The target is a PAS domain-containing protein from Ferrovibrio.

Target sequence: MAVQTWRMNATPQQLVDDARLSHVLSCWQRWRGVQLCPARDDIDPFDLKQLLPNIFMVEAIDDGARFRYVLTGVAVREQLGFELSHRHLDEIFTGEQLNRVTANYRTVMTGYGHYVVQHWSQRGRPIMQFRRLLLPLAADRTRIDAVLGFALYDRLPGHDGRPIDHLHDPVTTTVIAENVIDLAMAEDD

Starting binder sequence: LEELLDRIFKFYDEEIFEFLKRFVKKLFREKGIDPNDPEENKRVAKEVFEGIPRKLDNDEFDELFD

The predicted pose of the binder on its target:
């Protein structure tokens, strides 16, 4: 079997500059080996260790018509809600936000990664930097049927230390950066 | 091994632990580790769980495997 070369040059500069994001991407690349994507069972949680609270997994339903959370780390649950498990995206998000989130997962279903940096604001003040990396998973290593997510939540100076009440005091979201990541392996030798 | 995993699961996040438990069993099968050897089970489990966020300090964690 020929040695496959990864094309890391397509990785956004923000991913290169953050050790946690780079580590998750490197693990994903190692787990898939020579295949298109890792299977869910190829994910070695012990490679992730301290990052596990920020991990989540979403499965595609009806070939990407709907998506459902199947695993969420505690950091994700604390920021989005403790009852995410087994909920569909359309039970959590509505309207244009649901459309945008669904489109991002569908992009991943075509074999790309997706990376976003957002600022969350309340009363005109940024309170959180949210960063999210999405990577495809395939049950038989060929058909993509799930998405591995990694989310970072960094408080900004406007944060008052209280949990965000998304229902009664929703944040305003500003996209700072968004990238579709080419995960294709190099075709040499 | 199952008995050891049952003793420690309450100190870890429930969703993450079920994920970890499945993988530890896979690791034992693939490496040929005897799940009925209690000292080997302790050694391997301590090694793999040590770096995972948990509801125990380091001394309490070590005592689970003494």
């Amino acid at each position: 079997m020929a040695v496959q070369t990864w094309r890391m040059n397509a990785t956004p500069q923000q991913l290169v500059d953050d050790a946690r994001l780079s580590h998750v991407l490197s693990c994903w690349q190692r787990w898939r080996g020579v295949q298109l994507c890792p299977a869910r069972d190829d994910i070695d949680p012990f490679d992730l260790k301290q990052l596990l609270p920020n991990i989540f997994m979403v499965e595609a339903i009806d070939d990407g018509a709907r998506f459902r959370y199947v695993l969420t780390g505690v950091a994700v649950r604390e920021q989005l809600g403790f009852e995410l498990s087994h909920r569909h995206l359309d039970e959590i998000f509505t309207g244009e936000q649901l459309n945008r989130v669904t489109a991002n997962y569908r992009t991943v279903m075509t074999g790309y990664g997706h990376y976003v940096v957002q600022h969350w604001s309340q009363r005109g003040r940024p309170i959180m930097q949210f960063r999210r990396l999405l990577l495809p998973l395939a049950a038989d290593r060929t058909r993509i049927d799930a998405v591995l997510g990694f989310a970072l939540y960094d408080r900004l100076p406007g944060h008052d230390g209280r949990p965000i009440d998304h229902l009664h005091d929703p944040v305003t979201t500003t996209v700072i950066a968004e990238n579709v990541i080419d995960l294709a392996m190099a075709e040499d030798d | 091994l199952e008995e050891l995993l049952d003793r420690i699961f309450k100190f870890y996040d429930e969703e993450i632990f079920e994920f970890l438990k499945r993988f530890v069993k896979k690791l034992f099968r693939e490496k040929g580790i005897d799940p009925n050897d209690p000292e080997e089970n302790k050694r391997v489990a301590k090694e793999v769980f040590e770096g995972i966020p948990r509801k125990l300090d380091n001394d309490e964690f070590d005592e689970l495997f003494d």

All structures and effects on binding described here are computed predictions, not measurements.

Step 1 makes the replacement V24→L in helix 2 of the binder, and it comes out far behind the starting sequence in the prediction. V24 has no consistent contact with the target, and with leucine the binder cannot be placed reliably. No lost contact explains this, though the larger side chain may not fit among its present neighbours. The starting design remains the parent sequence.

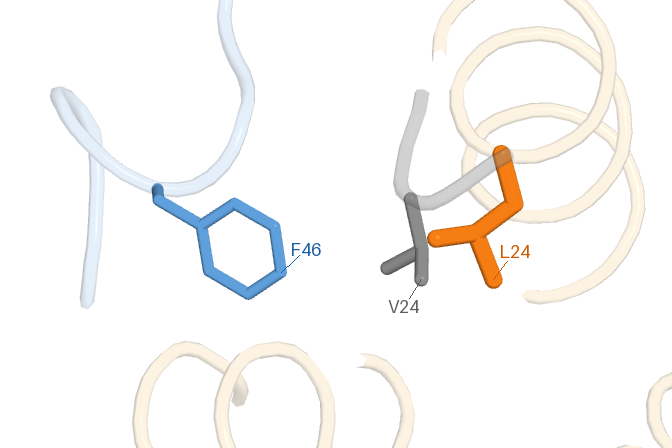
Binder V24→L is shown near target F46, with the old side chain in gray, the new one in orange and the target in blue. The close-ups each come from a single predicted structure, whose polar contacts are dashed; the description keeps to bonds found in a majority of the models.

Step 2 tries V48→Q in helix 3, and the predicted effect is positive. Glutamine keeps valine's contact with target F46 and adds a backbone hydrogen bond to target K49. Binder F49 now also meets target F46, and the backbone of binder E50 bonds to target K49. Since the new bonds involve backbone, the gain may reflect how this whole stretch settles against the target. Q48 enters the parent sequence.

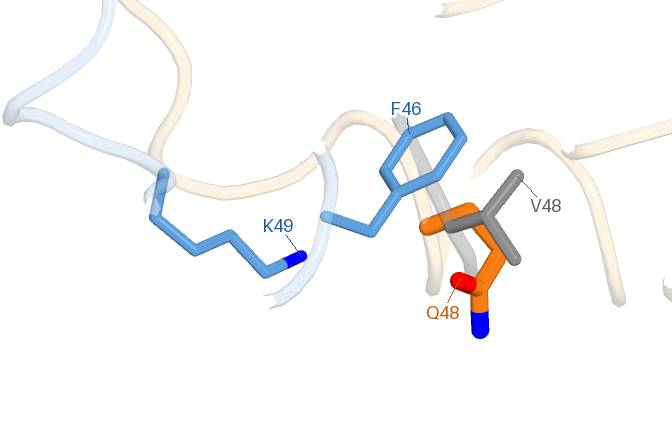
Binder V48→Q is shown with target F46 and K49.

In step 3, F49→I in helix 3 falls behind the parent sequence in the prediction. The binder's phenylalanine rests against target F46, whereas isoleucine only grazes target F46 and K49. A shorter, branched side chain probably cannot reproduce the contact between aromatic rings. F49 stays.

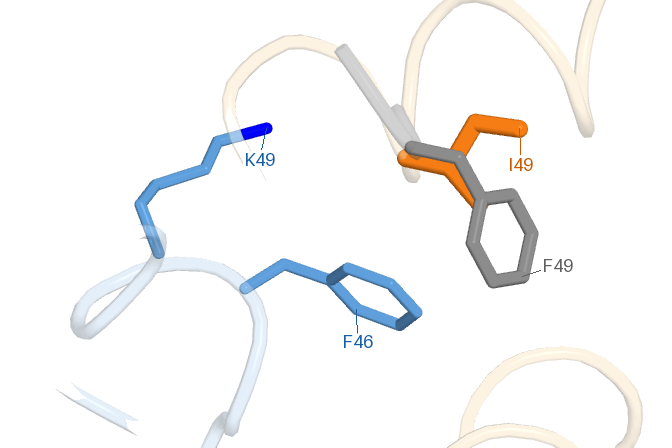
Binder F49→I appears beside target F46 and K49.

Step 4 puts F49→D at the same position, with a strongly negative predicted effect. No dependable bound arrangement emerges. Aspartate removes the ring that meets target F46 and offers a charge to a nonpolar surface, which plausibly costs more than isoleucine does. The replacement is dropped.

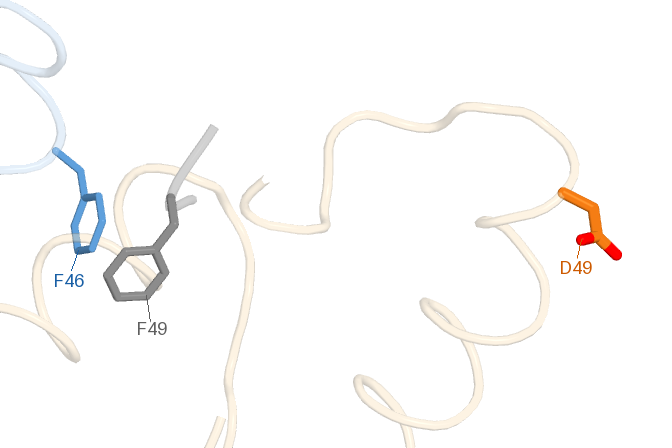
Binder F49→D is laid onto the earlier design's pose, next to target F46.

Step 5, F23→E in helix 2, comes out about level in the prediction. F23 lies across target I43, D44, P45 and F46. Glutamate keeps all but I43, while bringing its negative charge close to that of target D44. That even this is tolerated suggests the ring contributes little net benefit. The parent sequence is unchanged.

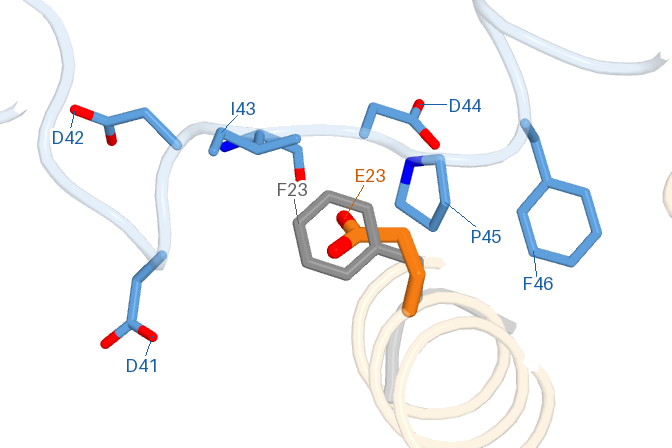
Binder F23→E is shown along the target stretch from D41 to F46.

For step 6, P53→Y in the binder loop after helix 3, the predicted effect is large and negative. The binder's proline nestles against target Q50 and target P53, and the tyrosine variant has no reliable placement. Proline is compact and restricts the backbone, so either added bulk or a looser loop could be responsible. Proline is retained.

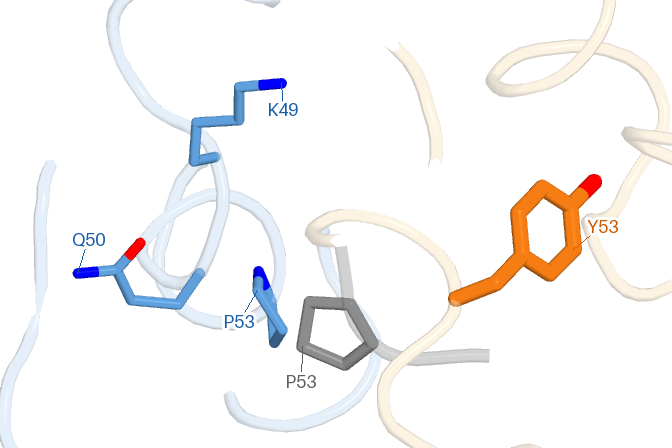
Binder P53→Y is overlaid on the earlier design's pose, with target K49, Q50 and P53.

Step 7 makes F23→G in helix 2 and comes out ahead in the prediction. In place of the ring's broad contact with target I43 through F46, glycine only brushes target P45 and F46, while binder F19 gains contact with target L52. Removing bulk may let the helix seat differently, a reading consistent with the ring being dispensable in step 5. G23 is carried forward.

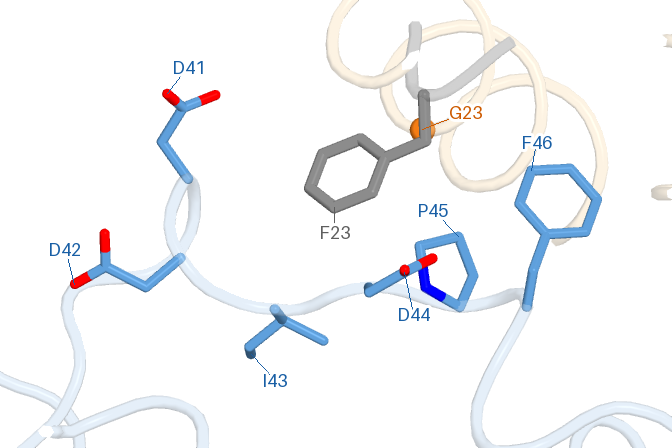
Binder F23→G is drawn with target residues D41 through F46.

With E47→Q in helix 3, step 8 leaves the prediction essentially unchanged. Both residues form a backbone hydrogen bond to target K49, an interaction that should depend little on side-chain charge. Binder E15 picks up a packing contact with target R77, without evident benefit. The parent sequence keeps E47.

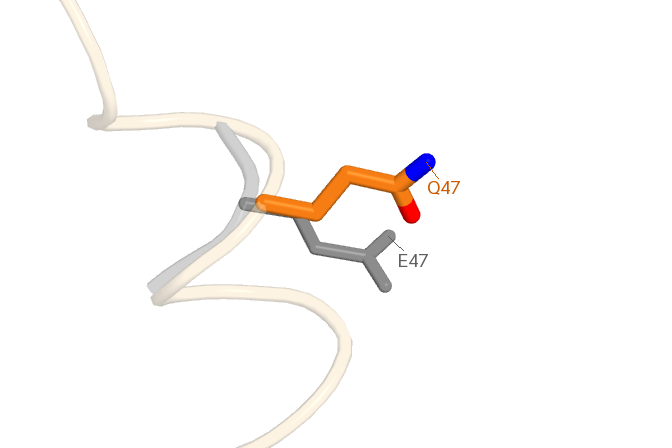
Binder E47→Q is shown with no target residue close enough to be drawn.

Step 9 reverses a charge in helix 2 with E15→K, and the predicted effect is negative. E15 hydrogen-bonds to target T72, including its backbone, and to target S85, and forms a salt bridge with target R77. Lysine trades these for a salt bridge with target E83, and binder I16 loses contact with target G73. The new ion pair apparently cannot replace a network built around a hydrogen-bond acceptor. E15 stays.

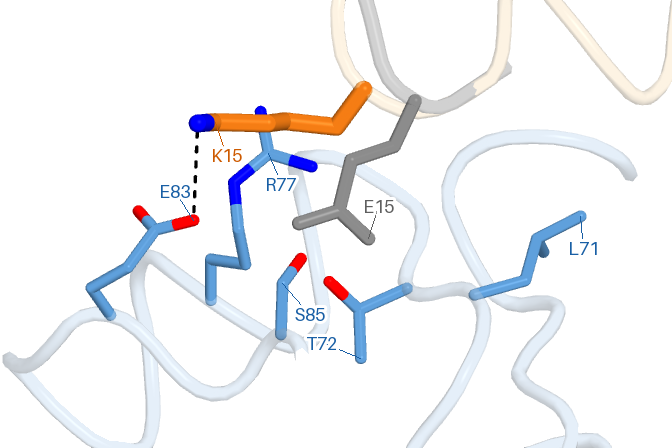
Binder E15→K is shown among target T72, R77, E83 and S85.

Step 10 introduces E50→A in the loop after helix 3 and roughly ties with the parent sequence in the prediction. The backbone hydrogen bond to target K49 survives the trimming, so the acidic side chain seems to add little. The replacement is not kept.

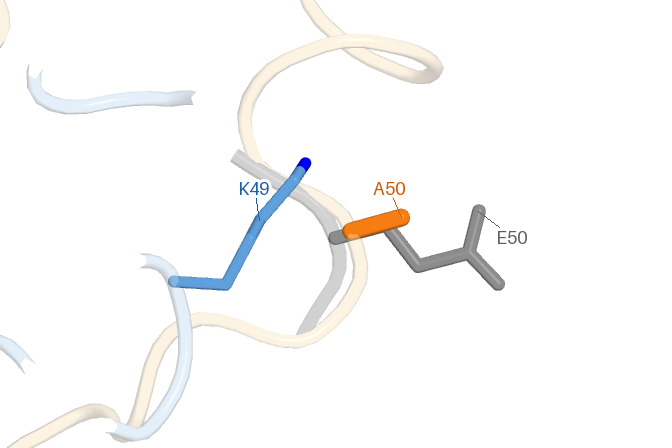
Binder E50→A appears next to target K49.

At step 11, L20→I in helix 2 comes out behind in the prediction. Leucine sits against target P45 and F46. Isoleucine keeps F46 but exchanges P45 for target L52, and binder F49 loses its own contact with target F46. The two side chains are the same size, so branching closer to the backbone is the likely difficulty. L20 remains.

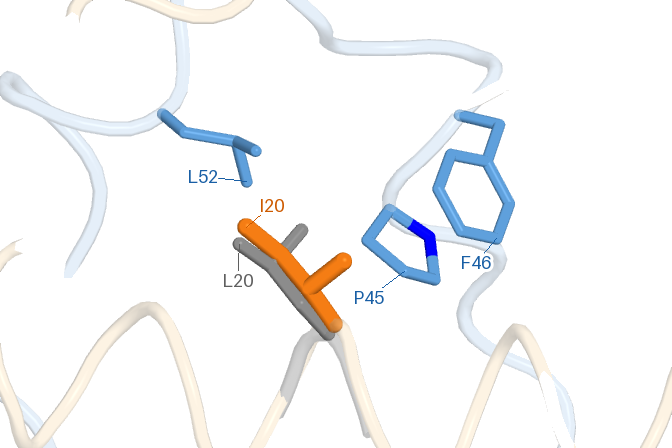
Binder L20→I is shown with target P45, F46 and L52.

Step 12 tests L20→F, and its predicted effect is negative. The ring touches target I43, P45 and L71, giving up leucine's contact with target F46. Binder F17 and F28 now reach F46, and binder D13 bonds to the backbone of target V74, but binder F19 loses target I43, P45 and L52. The larger residue seems to displace F19 and shift the binder, without the new contacts making up for it. Leucine is kept.

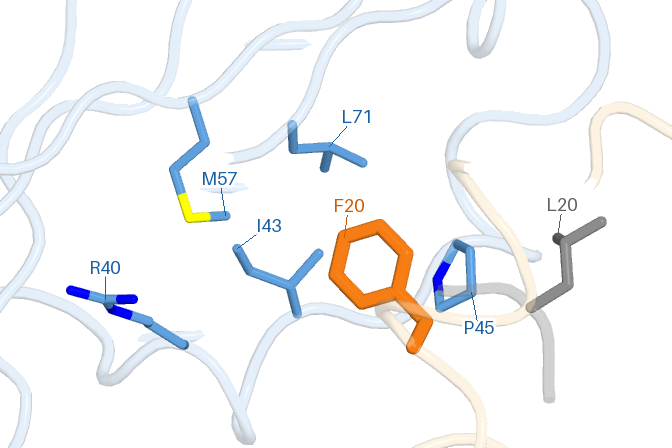
Binder L20→F is shown near target I43, P45 and L71, with the old binder laid onto the new pose.

Step 13 applies V24→L in helix 2 to the current parent sequence, and it comes out ahead in the prediction. Unlike in step 1, V24 already touches target F46. Leucine keeps that contact, while binder I16 loses target L52, so the contacts alone do not explain the gain. With Q48 and G23 present, there may be room for a larger nonpolar side chain to cover F46, though neither earlier replacement can be singled out. L24 joins the parent sequence.

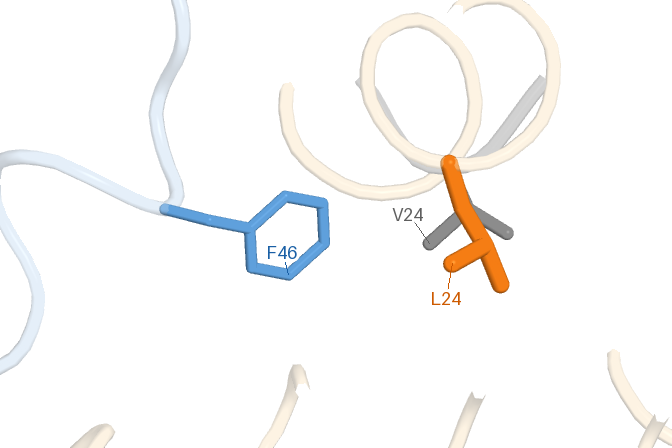
Binder V24→L is drawn beside target F46.

Step 14, I52→W in the loop after helix 3, lands far behind in the prediction. Isoleucine fits among target F46, K49 and L52, whereas the tryptophan variant yields no trustworthy complex. Its broad, rigid ring system is probably too large for that space. I52 stays.

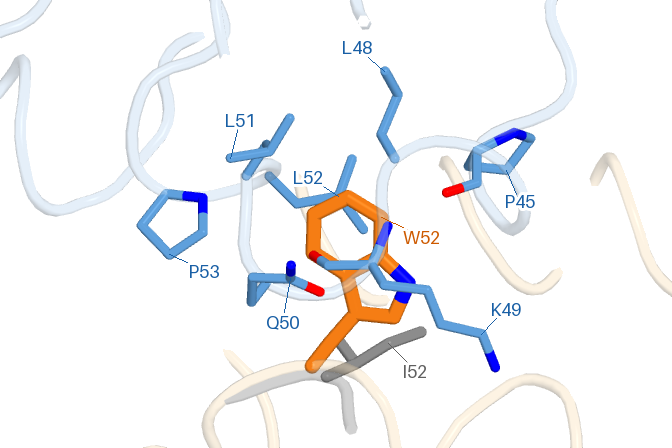
Binder I52→W is laid onto the earlier design's pose, near target P45, K49, L52 and P53.

In step 15, I16→T in helix 2 has a roughly neutral predicted effect. Isoleucine touches target G73, and threonine touches target L52 instead. Both branch next to the backbone, which may be why the smaller, more polar residue is tolerated. The parent sequence retains I16.

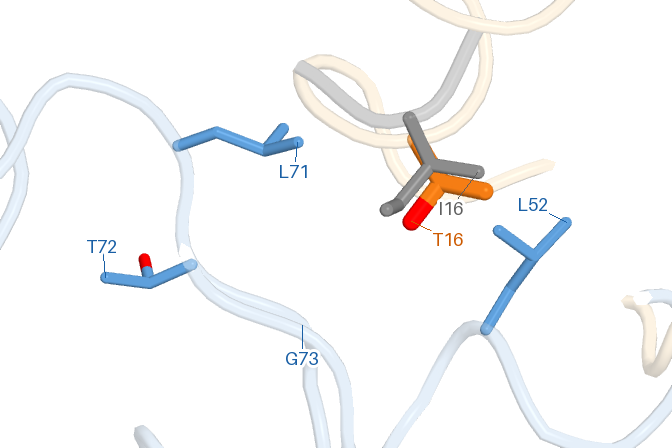
Binder I16→T is shown with target L52, L71, T72 and G73.

Step 16 makes Q48→I in helix 3, and the predicted effect is strongly negative. Isoleucine still meets target F46, but the backbone hydrogen bond to target K49 disappears. In helix 2, binder E15 loses its bonds to target T72, and binder I16 leaves target G73. Like the original valine, isoleucine branches near the backbone and may hinder the seating that glutamine allows, with effects across the interface. Q48 remains.

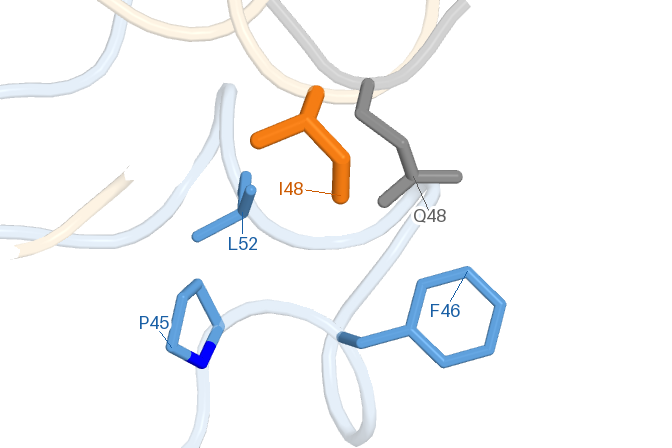
Binder Q48→I appears with target P45, F46 and L52, with the old binder overlaid on the new pose.

Step 17 tries R22→K in helix 2, and the prediction hardly moves. Neither residue makes a lasting contact with the target, and the positive charge is preserved. Binder I16 regains contact with target L52, to no clear advantage. R22 is kept.

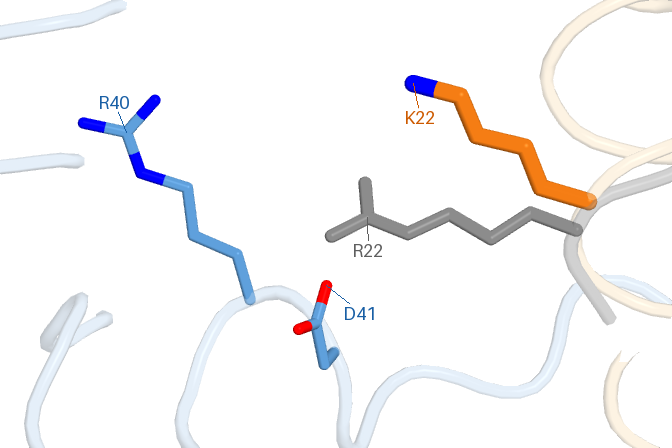
Binder R22→K is shown near target R40 and D41.

The best design overall is the parent sequence from step 13, carrying V48→Q, F23→G and V24→L. It comes out far ahead of the start in the prediction, and its interface is modelled with confidence.

Final binder sequence: LEELLDRIFKFYDEEIFEFLKRGLKKLFREKGIDPNDPEENKRVAKEQFEGIPRKLDNDEFDELFD

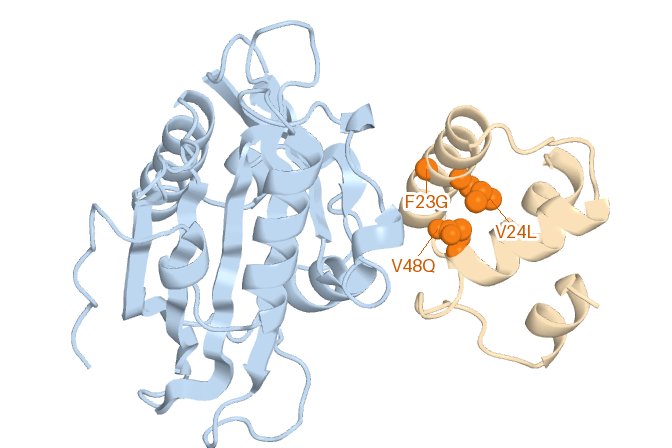
The whole final complex shows the target in pale blue and the binder in pale orange, with side chains that differ from the start as orange spheres.

The predictions favor a binder that surrounds target F46 and its neighbours with well-fitted, mostly nonpolar side chains. On the binder, that means leucine at 20, an aromatic ring at 49, isoleucine at 52 and proline at 53, with F19 spread over target I43, P45, L52, M57 and L71. Glycine is preferred at binder position 23, and leucine at 24 helps with G23 and Q48 in place but is strongly disfavored in the starting design.

The favored polar contacts come from binder E15, bonded to target T72 and S85, and from backbone hydrogen bonds to target K49, which accompany glutamine at binder position 48. Binder D13 pairs with target R77 and binder K26 bonds to the backbone of target D41, though these, like F19, are untested. Binder positions 16, 22, 47 and 50 tolerate the replacements tried. The predictions argue against a positive charge at 15, isoleucine or phenylalanine at 20, valine or isoleucine at 48, loss of the ring at 49, and large aromatic side chains at 52 or 53.